# Binding the strands and loops of SsrA-binding protein

The chosen site on bacterial SsrA-binding protein mixes nonpolar side chains with exposed backbone and charges of both signs. A binder has to cover the greasy surface while supplying partners for the polar groups it takes out of water. All structures and binding outcomes here are predictions, untested by experiment.

Target sequence: MAQKEIVSNRKALRNYEVIETLEAGIVLTGTEIKSLRDHGGNLGDAYVIVSKGEGWLLNASIAPYRFGNIYNHEERRKRKLLLHRYELRKLEGKIAQKGMTLIPLGMFLSRGYVKVRLGCCRGKKAYDKRRTIIEREKEREVAAAMKRRHH

Starting binder, 73 residues: MARLTEEEFDALTREEKKAAILQYAADHPEELGEFARLLDAGEFAGATDEDLKTIYIQIVGFVEDKEELLRRQ

Co-folded model of the target and the binder:
């Protein structure tokens, strides 16, 4: 394969059902490319938004480059994603659906540039957790009512 | 149009590098969307020459991959 995985988001695979994937480009600084090659990055808390017709990667961590100078990058700055227009329109439609979110699944080095694999995901944690919490709370309320009846 | 080689890009001044990025983005609106407008708005103010080269590599790589993908389909 012409691609090398440089960052993997294992947390996303545990917490989300991946419905569809696509590959995006990303705008990076020189120190960020160097840091990714030397240190990797962290996508565990990262997510993607589409705002004003553009894709943005938020909360992704790329550590400052060890040999960077005053022009080093901010670790968690928001980063512009590159997506074809038809991909952006498709994603806008999908993220409008309840429970759908865009999650970076990994970063890959391909023929000298970095790509981000995006997942259009249904949040197991967001959907299942919220529903499970509501159901558990209702069960606690029923149990409390039954205890009162046993006076 | 054809993209610049690395040697051609390296030979440009800082302002010419910015202009080359902007022109490339303007030439590929389907792949790069609003990127040219973001650059004009100063989104990349303070970018070093190395940053500009990195940006150029990233946008060219993305566009060429999308063009290749469309040719195969």
């Amino acid at each position: 394969m012409a691609q090398k995985e440089i960052v993997s988001n294992r947390k996303a695979l545990r917490n989300y059902e991946v419905i569809e994937t696509l590959e995006a480009g990303i705008v990076l600084t020189g120190t960020e490319i160097k840091s990714l090659r030397d240190h990797g990055g962290n996508l565990g808390d990262a997510y993607v938004i589409v705002s004003k017709g553009e894709g943005w990667l938020l909360n992704a961590s790329i550590a400052p480059y060890r040999f960077g100078n005053i022009y080093n990058h901010e670790e968690r700055r928001k980063r512009k994603l590159l997506l074809h227009r038809y991909e952006l329109r498709k994603l806008e439609g999908k993220i409008a659906q309840k429970g759908m979110t865009l999650i970076p699944l990994g970063m890959f080095l391909s023929r000298g540039y970095v790509k981000v694999r995006l997942g259009c995901c249904r949040g197991k944690k967001a959907y299942d957790k919220r529903r499970t919490i509501i159901e558990r709370e209702k069960e606690r309320e029923v149990a409390a009512a039954m205890k009162r009846r046993h006076h | 149009m054809a993209r610049l080689t690395e040697e051609e890009f390296d030979a440009l001044t800082r302002e010419e590098k910015k202009a080359a990025i902007l022109q490339y983005a303007a030439d590929h609106p389907e792949e790069l969307g609003e990127f040219a407008r973001l650059l004009d708005a100063g989104e990349f103010a303070g970018a070093t020459d190395e940053d500009l080269k990195t940006i150029y590599i990233q946008i060219v790589g993305f566009v060429e991959d999308k063009e290749e993908l469309l040719r195969r389909q």

The binder met the target mainly through helices 3 and 4. Each step was compared with the current lead, initially the starting binder. Edited residues always belong to the binder, and their contact partners to the target.

## The strand face and its borders

Step 1 was Gly61→Leu + Asp65→Thr. The Gly61 backbone hydrogen-bonded to target Tyr113, while Asp65 hydrogen-bonded to that tyrosine and formed salt bridges with Arg111 and Lys115. The edits produced much looser predicted binding than the current lead. No reliable pose emerged, but leucine may have crowded the tyrosine, and threonine has no charge to offer.

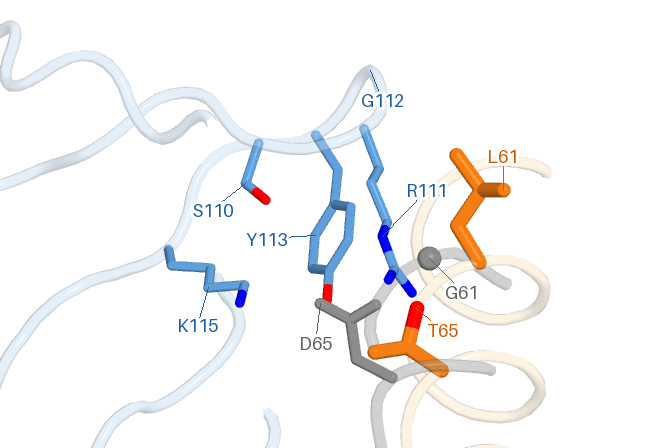
Gly61→Leu + Asp65→Thr near target Arg111, Tyr113 and Lys115, with old side chains gray, new ones orange and target residues blue. Each close-up shows one of several predicted models, with close polar atoms joined by dashes; the discussion ignores those that don't recur across predictions.

Step 2 was Glu34→Pro + Leu38→Met + Phe62→His. Glu34 lay against target Glu54, Leu38 against Trp56 and Lys80, and Phe62 across Ala24, Gly25, Leu82 and Leu83. As a result of the edits, predicted affinity decreased. Met38 lost Trp56, and His62 retained only the leucines. A smaller, polar ring probably covered this patch poorly, and proline may have strained helix 3.

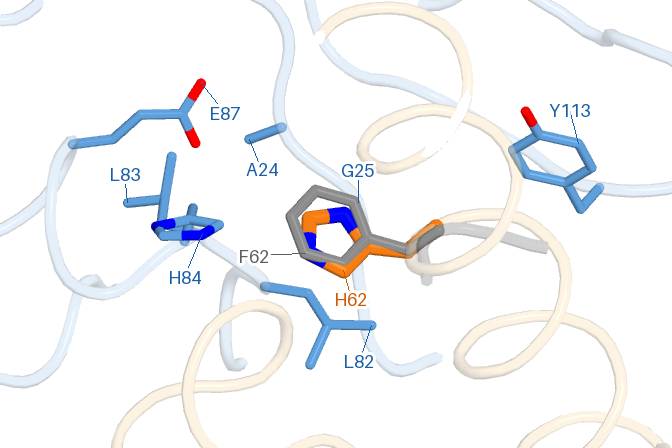
Phe62→His beside target Ala24, Gly25, Leu82 and Leu83.

Step 3 was Gln58→Met + Ile59→Leu + Glu68→Gln. Gln58 hydrogen-bonded to the backbone of target Ile26 and Val114, Ile59 touched Leu82, and Glu68 paired with Arg111. The variant was predicted to be a far worse binder. Met58 made nonpolar contacts without those hydrogen bonds, Leu59 only grazed Leu82, and Gln68 lost the salt bridge. The added packing apparently could not repay these losses.

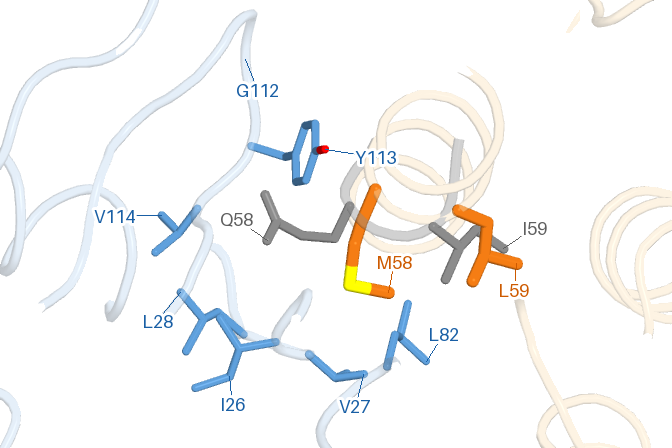
Gln58→Met + Ile59→Leu near target Ile26, Val27, Leu82 and Val114.

Step 4 was Glu31→Arg + Thr48→Val, at residues resting on target His84 and Tyr71, respectively. The predicted effect was much weaker binding. Both contacts survived, Arg31 added a hydrogen bond to His84, and binder Leu32 left Leu82. These shifts do not explain so large a drop.

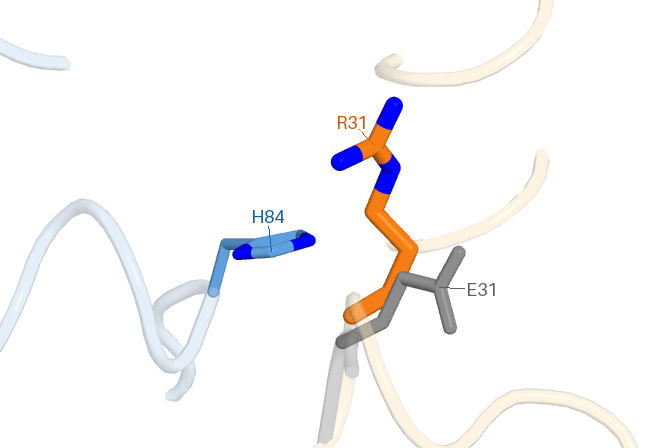
Glu31→Arg beside target His84.

Step 5 was Thr54→His + Gln58→Ile. Thr54 packed against target Leu28, Thr29, Gly30 and Ile33, and Gln58 bridged the backbone of Ile26 and Val114. In this binder, the pair reduced computed binding. His54 kept only Gly30 and Ile33, while Ile58 touched Val27. Isoleucine cannot replace an amide's hydrogen bonds, which may account for the decline.

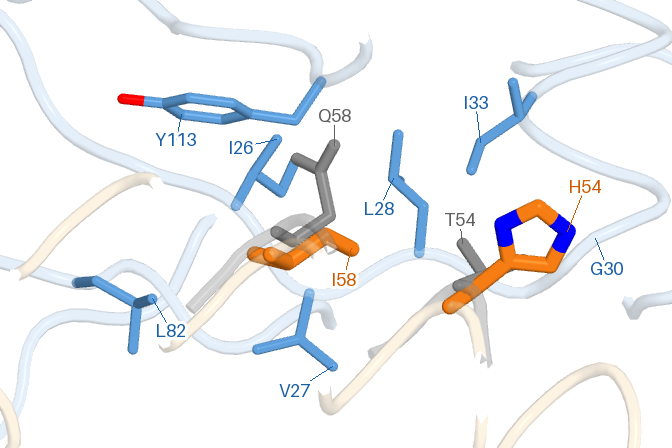
Thr54→His + Gln58→Ile near target Ile26, Val27, Gly30 and Ile33.

Step 6 was Asp51→Gln + Phe62→Tyr. Asp51 touched target Thr29 and hydrogen-bonded to the Gly30 backbone, while Phe62 covered the patch around Leu82. With the current lead as the baseline, predicted affinity fell sharply. Tyr62 kept its packing and added a hydrogen bond to the His84 backbone, but Gln51 lost Gly30. Carboxylates are good acceptors for backbone NH groups, so that loss is a plausible cause.

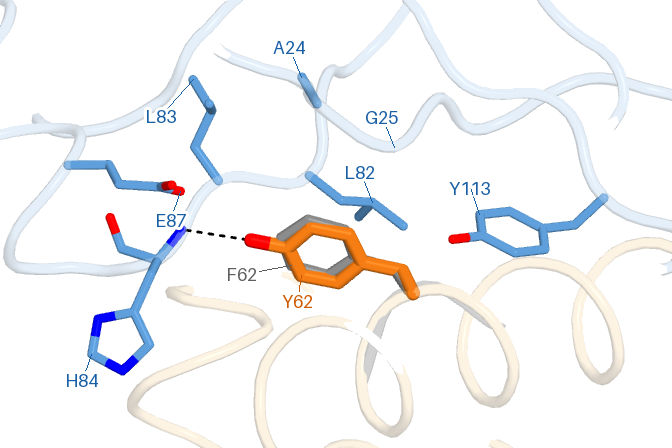
Phe62→Tyr among target Ala24, Gly25, Leu82, Leu83 and His84.

## Helix 3 and the target's Thr29 loop

Step 7 was Leu38→Met + Lys66→Ser. Leu38 rested on target Trp56 and Lys80, and Lys66 paired with Glu87. Modelled binding was about equivalent, and the lead stayed unchanged. Met38 kept both partners, whereas Ser66 gave up the salt bridge, suggesting that this ion pair contributed little.

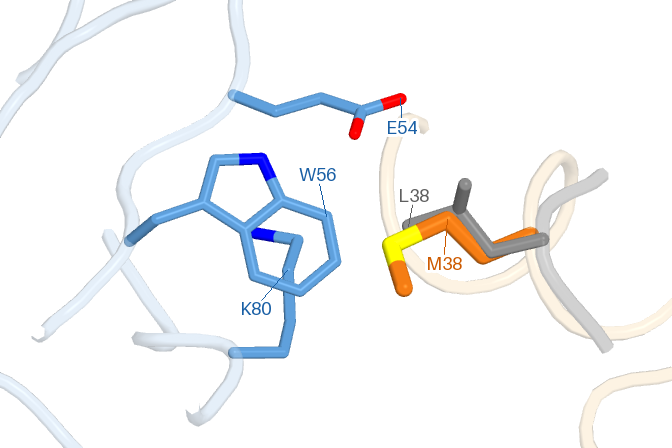
Leu38→Met beside target Trp56 and Lys80.

Step 8 was Glu34→Ala + Phe35→Ile + Thr54→Ala. Glu34 sat near the like-charged target Glu54, Phe35 touched Val27, and Thr54 lay against Leu28, Thr29, Gly30 and Ile33. Predicted affinity increased, and this variant became the current lead. Ala34 kept the backbone hydrogen bond to Glu54 without the charge conflict, Ile35 packed against Leu82, and Ala54 retained Thr29. Relief of repulsion may have helped, though no edit was tested alone.

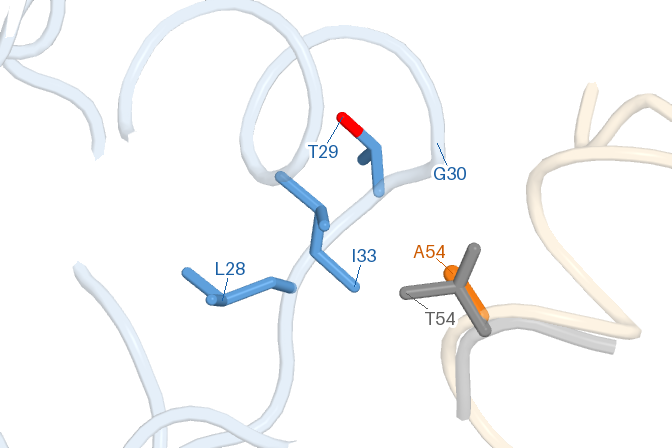
Thr54→Ala beside target Leu28, Thr29, Gly30 and Ile33.

Step 9 was Arg37→Phe + Asp51→Leu. Arg37 only brushed target Glu54, while Asp51 bonded to the Gly30 backbone. The variant looked like a far worse binder in the prediction. Its placement was too uncertain to read contacts from, but leucine cannot accept that hydrogen bond, consistent with step 6.

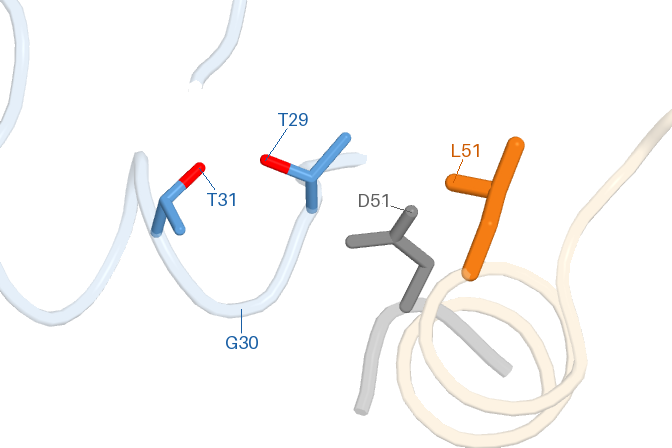
Asp51→Leu near target Thr29, Gly30 and Thr31.

## The charged rim and the strand backbone

Step 10 was Glu30→Tyr + Ile59→Gly + Asp65→Glu. Glu30 formed a salt bridge with target Arg85, Ile59 now only skimmed Leu82, and Asp65 held Arg111, Tyr113 and Lys115. The expected effect was much weaker binding. Tyr30 kept a backbone hydrogen bond to Arg85 but lost the ion pair, and Glu65 retained only Lys115. The longer acid apparently fitted less well, and glycine may have destabilized helix 4.

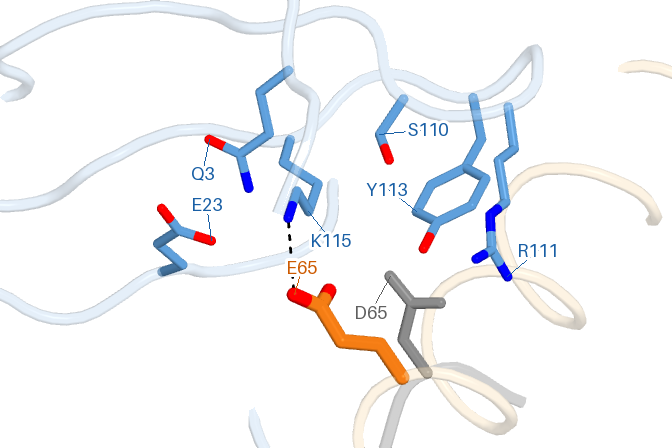
Asp65→Glu near target Arg111, Tyr113 and Lys115.

Step 11 was Ile55→Thr + Asp65→Leu. Ile55 lightly touched target Val27 and Leu28, while Asp65 joined Arg111, Tyr113 and Lys115. In this binder, the edits reduced predicted binding. Thr55 remained marginal, and Leu65 made only glancing contacts. The missing salt bridges and hydrogen bond seem the likelier cause.

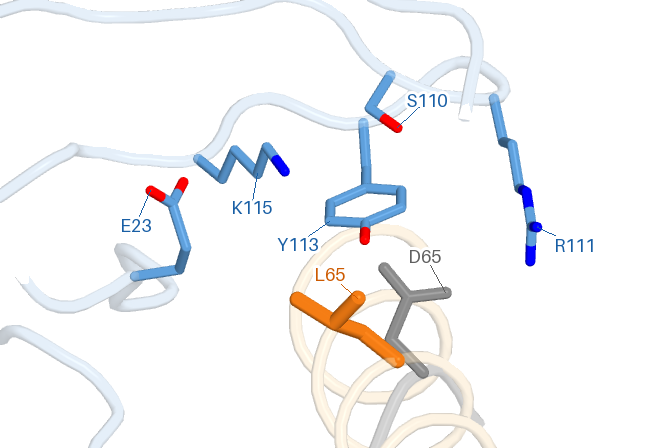
Asp65→Leu near target Glu23, Arg111, Tyr113 and Lys115.

Step 12 was Gln58→Lys + Glu68→Asp. Gln58 bonded to the backbone of target Ile26 and Val114, and Glu68 had started out paired with Arg111. Against the current lead, computed affinity dropped steeply. The model found no dependable pose. Lysine can donate hydrogen bonds but cannot accept them, and it would put a charge in a largely nonpolar spot.

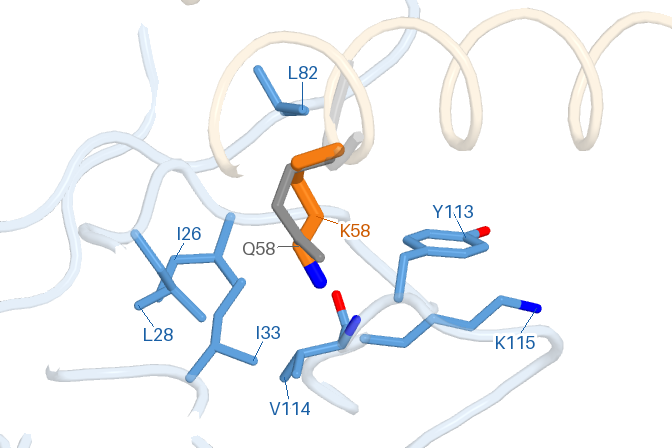
Gln58→Lys near target Ile26, Tyr113 and Val114, with the variant superimposed on the earlier design.

Step 13 was Glu30→Asp + Glu31→Ser + Asp65→Met. The glutamates touched target His84, Glu30 also paired with Arg85, and Asp65 engaged Arg111, Tyr113 and Lys115. The edits produced much looser modelled binding. Asp30 preserved its salt bridge, but Ser31 hardly reached His84 and Met65 merely packed against Glu23 and Lys115. Losing the polar network at 65 probably contributed.

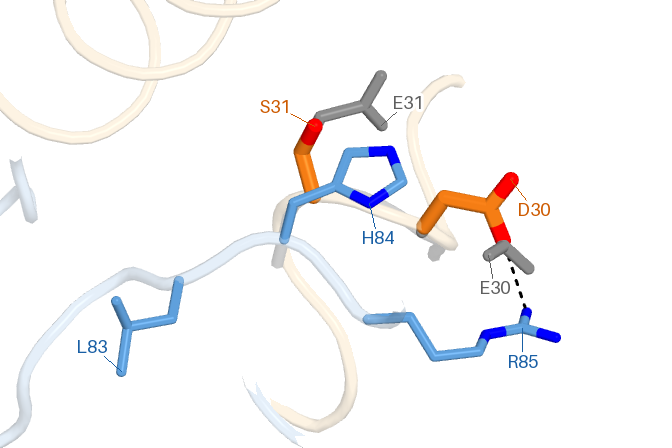
Glu30→Asp + Glu31→Ser near target Leu83, His84 and Arg85.

## Helix 3 and its helix 4 counterparts

Step 14 was Ala36→Arg + Leu38→Met. Ala36 had no lasting target contact, and Leu38 lay on Trp56 and Lys80. Predicted affinity increased, making this variant the current lead. Arg36 also stayed clear of the target, while Met38 exchanged Trp56 for Val27. Binder Ala34, Ala54 and Ile57 gained contacts with target Lys80, Ile33 and Tyr113, respectively. A subtle reseating may explain the gain, but methionine brought no clear benefit in step 7, so neither edit can claim it alone.

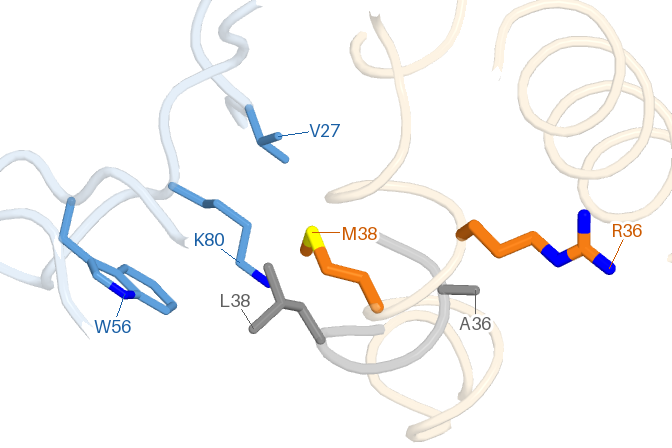
Ala36→Arg + Leu38→Met, shown with target Val27, Trp56 and Lys80.

Step 15 was Thr13→Ser + Glu31→Ser + Asp65→Met. Thr13 had no stable target contact, Glu31 touched His84, and Asp65 held Arg111, Tyr113 and Lys115. The variant was modelled as a far worse binder. It docked differently, with Ser31 at target Tyr47 and Met65 near Tyr16, Thr101 and Ile103. The move suggests that the original site had lost an anchor.

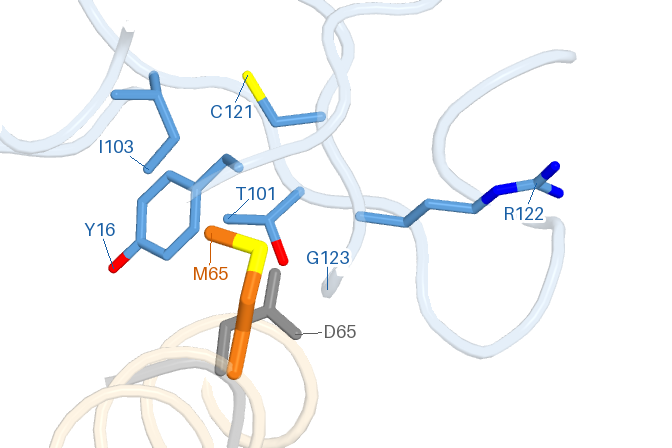
Asp65→Met near target Tyr16, Thr101 and Ile103, with the earlier binder superimposed.

Step 16 was Glu31→Ser + Asp65→Met, changing the same partners of target His84 and the Arg111 cluster while keeping Thr13. The predicted effect was again much weaker binding. The binder moved to the same alternative surface, so the Thr13 edit was not needed for either the drop or the shift.

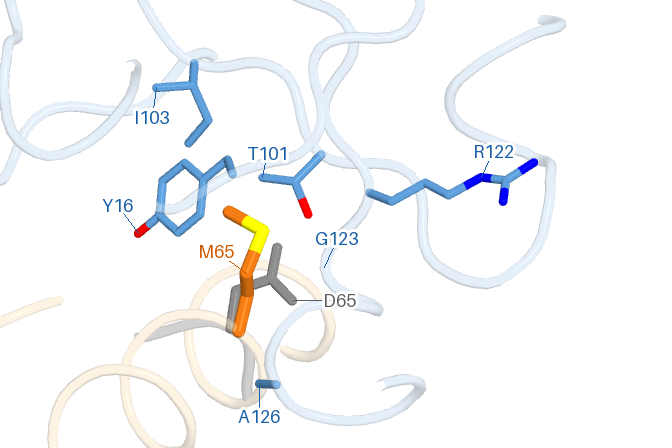
Asp65→Met near target Tyr16, Ile103 and Arg122, with the earlier binder superimposed.

Step 17 was Arg37→Thr + Asp65→Asn. Arg37 now formed a salt bridge with target Glu54, and Asp65 with Arg111 and Lys115. In this binder, the edits reduced predicted binding. The pose changed, leaving Thr37 without a partner and Asn65 beside target Tyr16, Gly99 and Gly123. Asparagine nearly matches aspartate in shape, which points to charge, although both edits removed ion pairs.

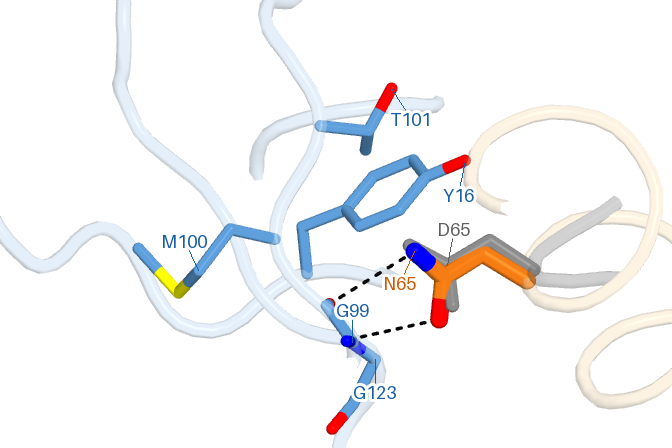
Asp65→Asn near target Tyr16, Gly99 and Gly123, with the earlier binder superimposed.

Step 18 was Ala34→Glu + Gln58→Lys. Ala34 touched target Lys80, and Gln58 bonded to the backbone of Ile26 and Val114. Relative to the current lead, expected affinity was far lower. The binder relocated, with Lys58 hydrogen-bonding to target Thr101 and Leu102. Restoring an acid near target Glu54 and removing the amide could both have disfavored the original site.

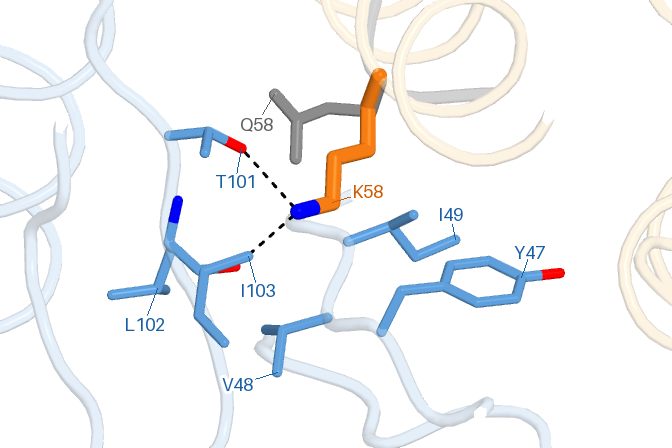
Gln58→Lys near target Thr101 and Leu102, with the earlier binder superimposed.

Step 19 was Ala34→Tyr + Asp65→Tyr. Ala34 rested on target Lys80, while Asp65 engaged Arg111, Tyr113 and Lys115. The pair produced looser predicted binding. Tyr34 spread across Glu54, Lys80 and Leu82, and Tyr65 packed against Glu23 and Lys115. The extra aromatic contact apparently did not offset the lost polar bonds.

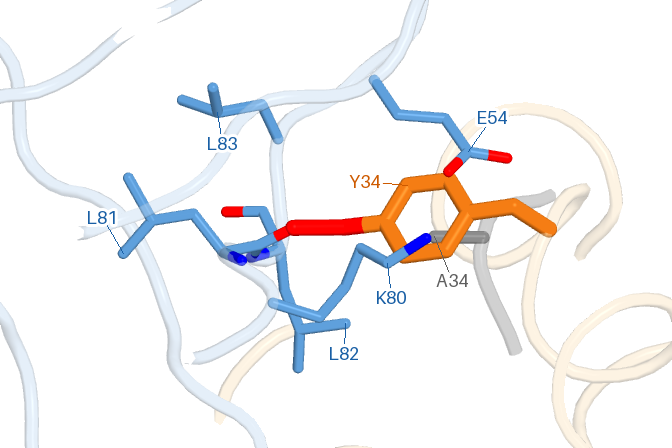
Ala34→Tyr beside target Glu54, Lys80 and Leu82.

## The whole interface

The best design came from step 14 and carried Glu34→Ala + Phe35→Ile + Ala36→Arg + Leu38→Met + Thr54→Ala. It was predicted to bind better than the starting binder, with a confidently modelled interface.

Final binder: MARLTEEEFDALTREEKKAAILQYAADHPEELGAIRRMLDAGEFAGATDEDLKAIYIQIVGFVEDKEELLRRQ

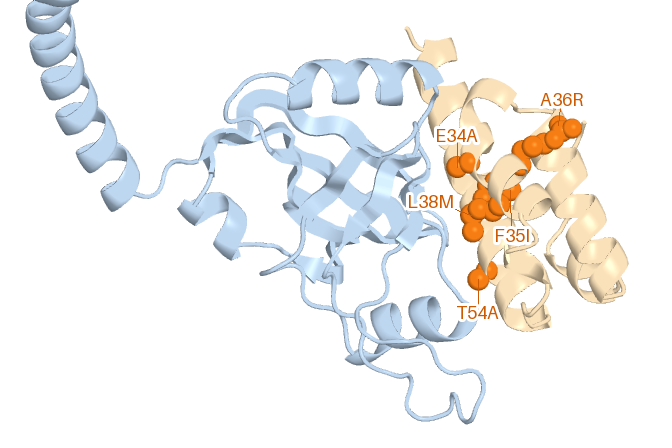
The final complex, with the target pale blue, the binder pale orange and side chains that differ from the start as orange spheres.

Because edits came in groups, the preferences at single positions are inferences. The predictions favored keeping the polar anchors on binder helix 4: Asp51 against the target's Gly30 backbone, Gln58 bridging the backbone of Ile26 and Val114, and Asp65 among Arg111, Tyr113 and Lys115. Every variant that replaced one of them fared worse, even with similar side chains. They also favored Phe62 over the target's Ala24, Gly25, Leu82 and Leu83, with a small residue at binder position 54 and probably at 61.

On helix 3, the predictions favored glutamates at 30 and 31 beside target His84 and Arg85, a small neutral residue at 34, and Arg37 opposite target Glu54. The best design also used nonpolar Ile35 and Met38 to cover target Leu82 and Val27. Binder Lys66 appeared replaceable. The changes to avoid were an acid facing target Glu54, lysine at binder position 58, and any trade of a polar anchor for hydrophobic bulk.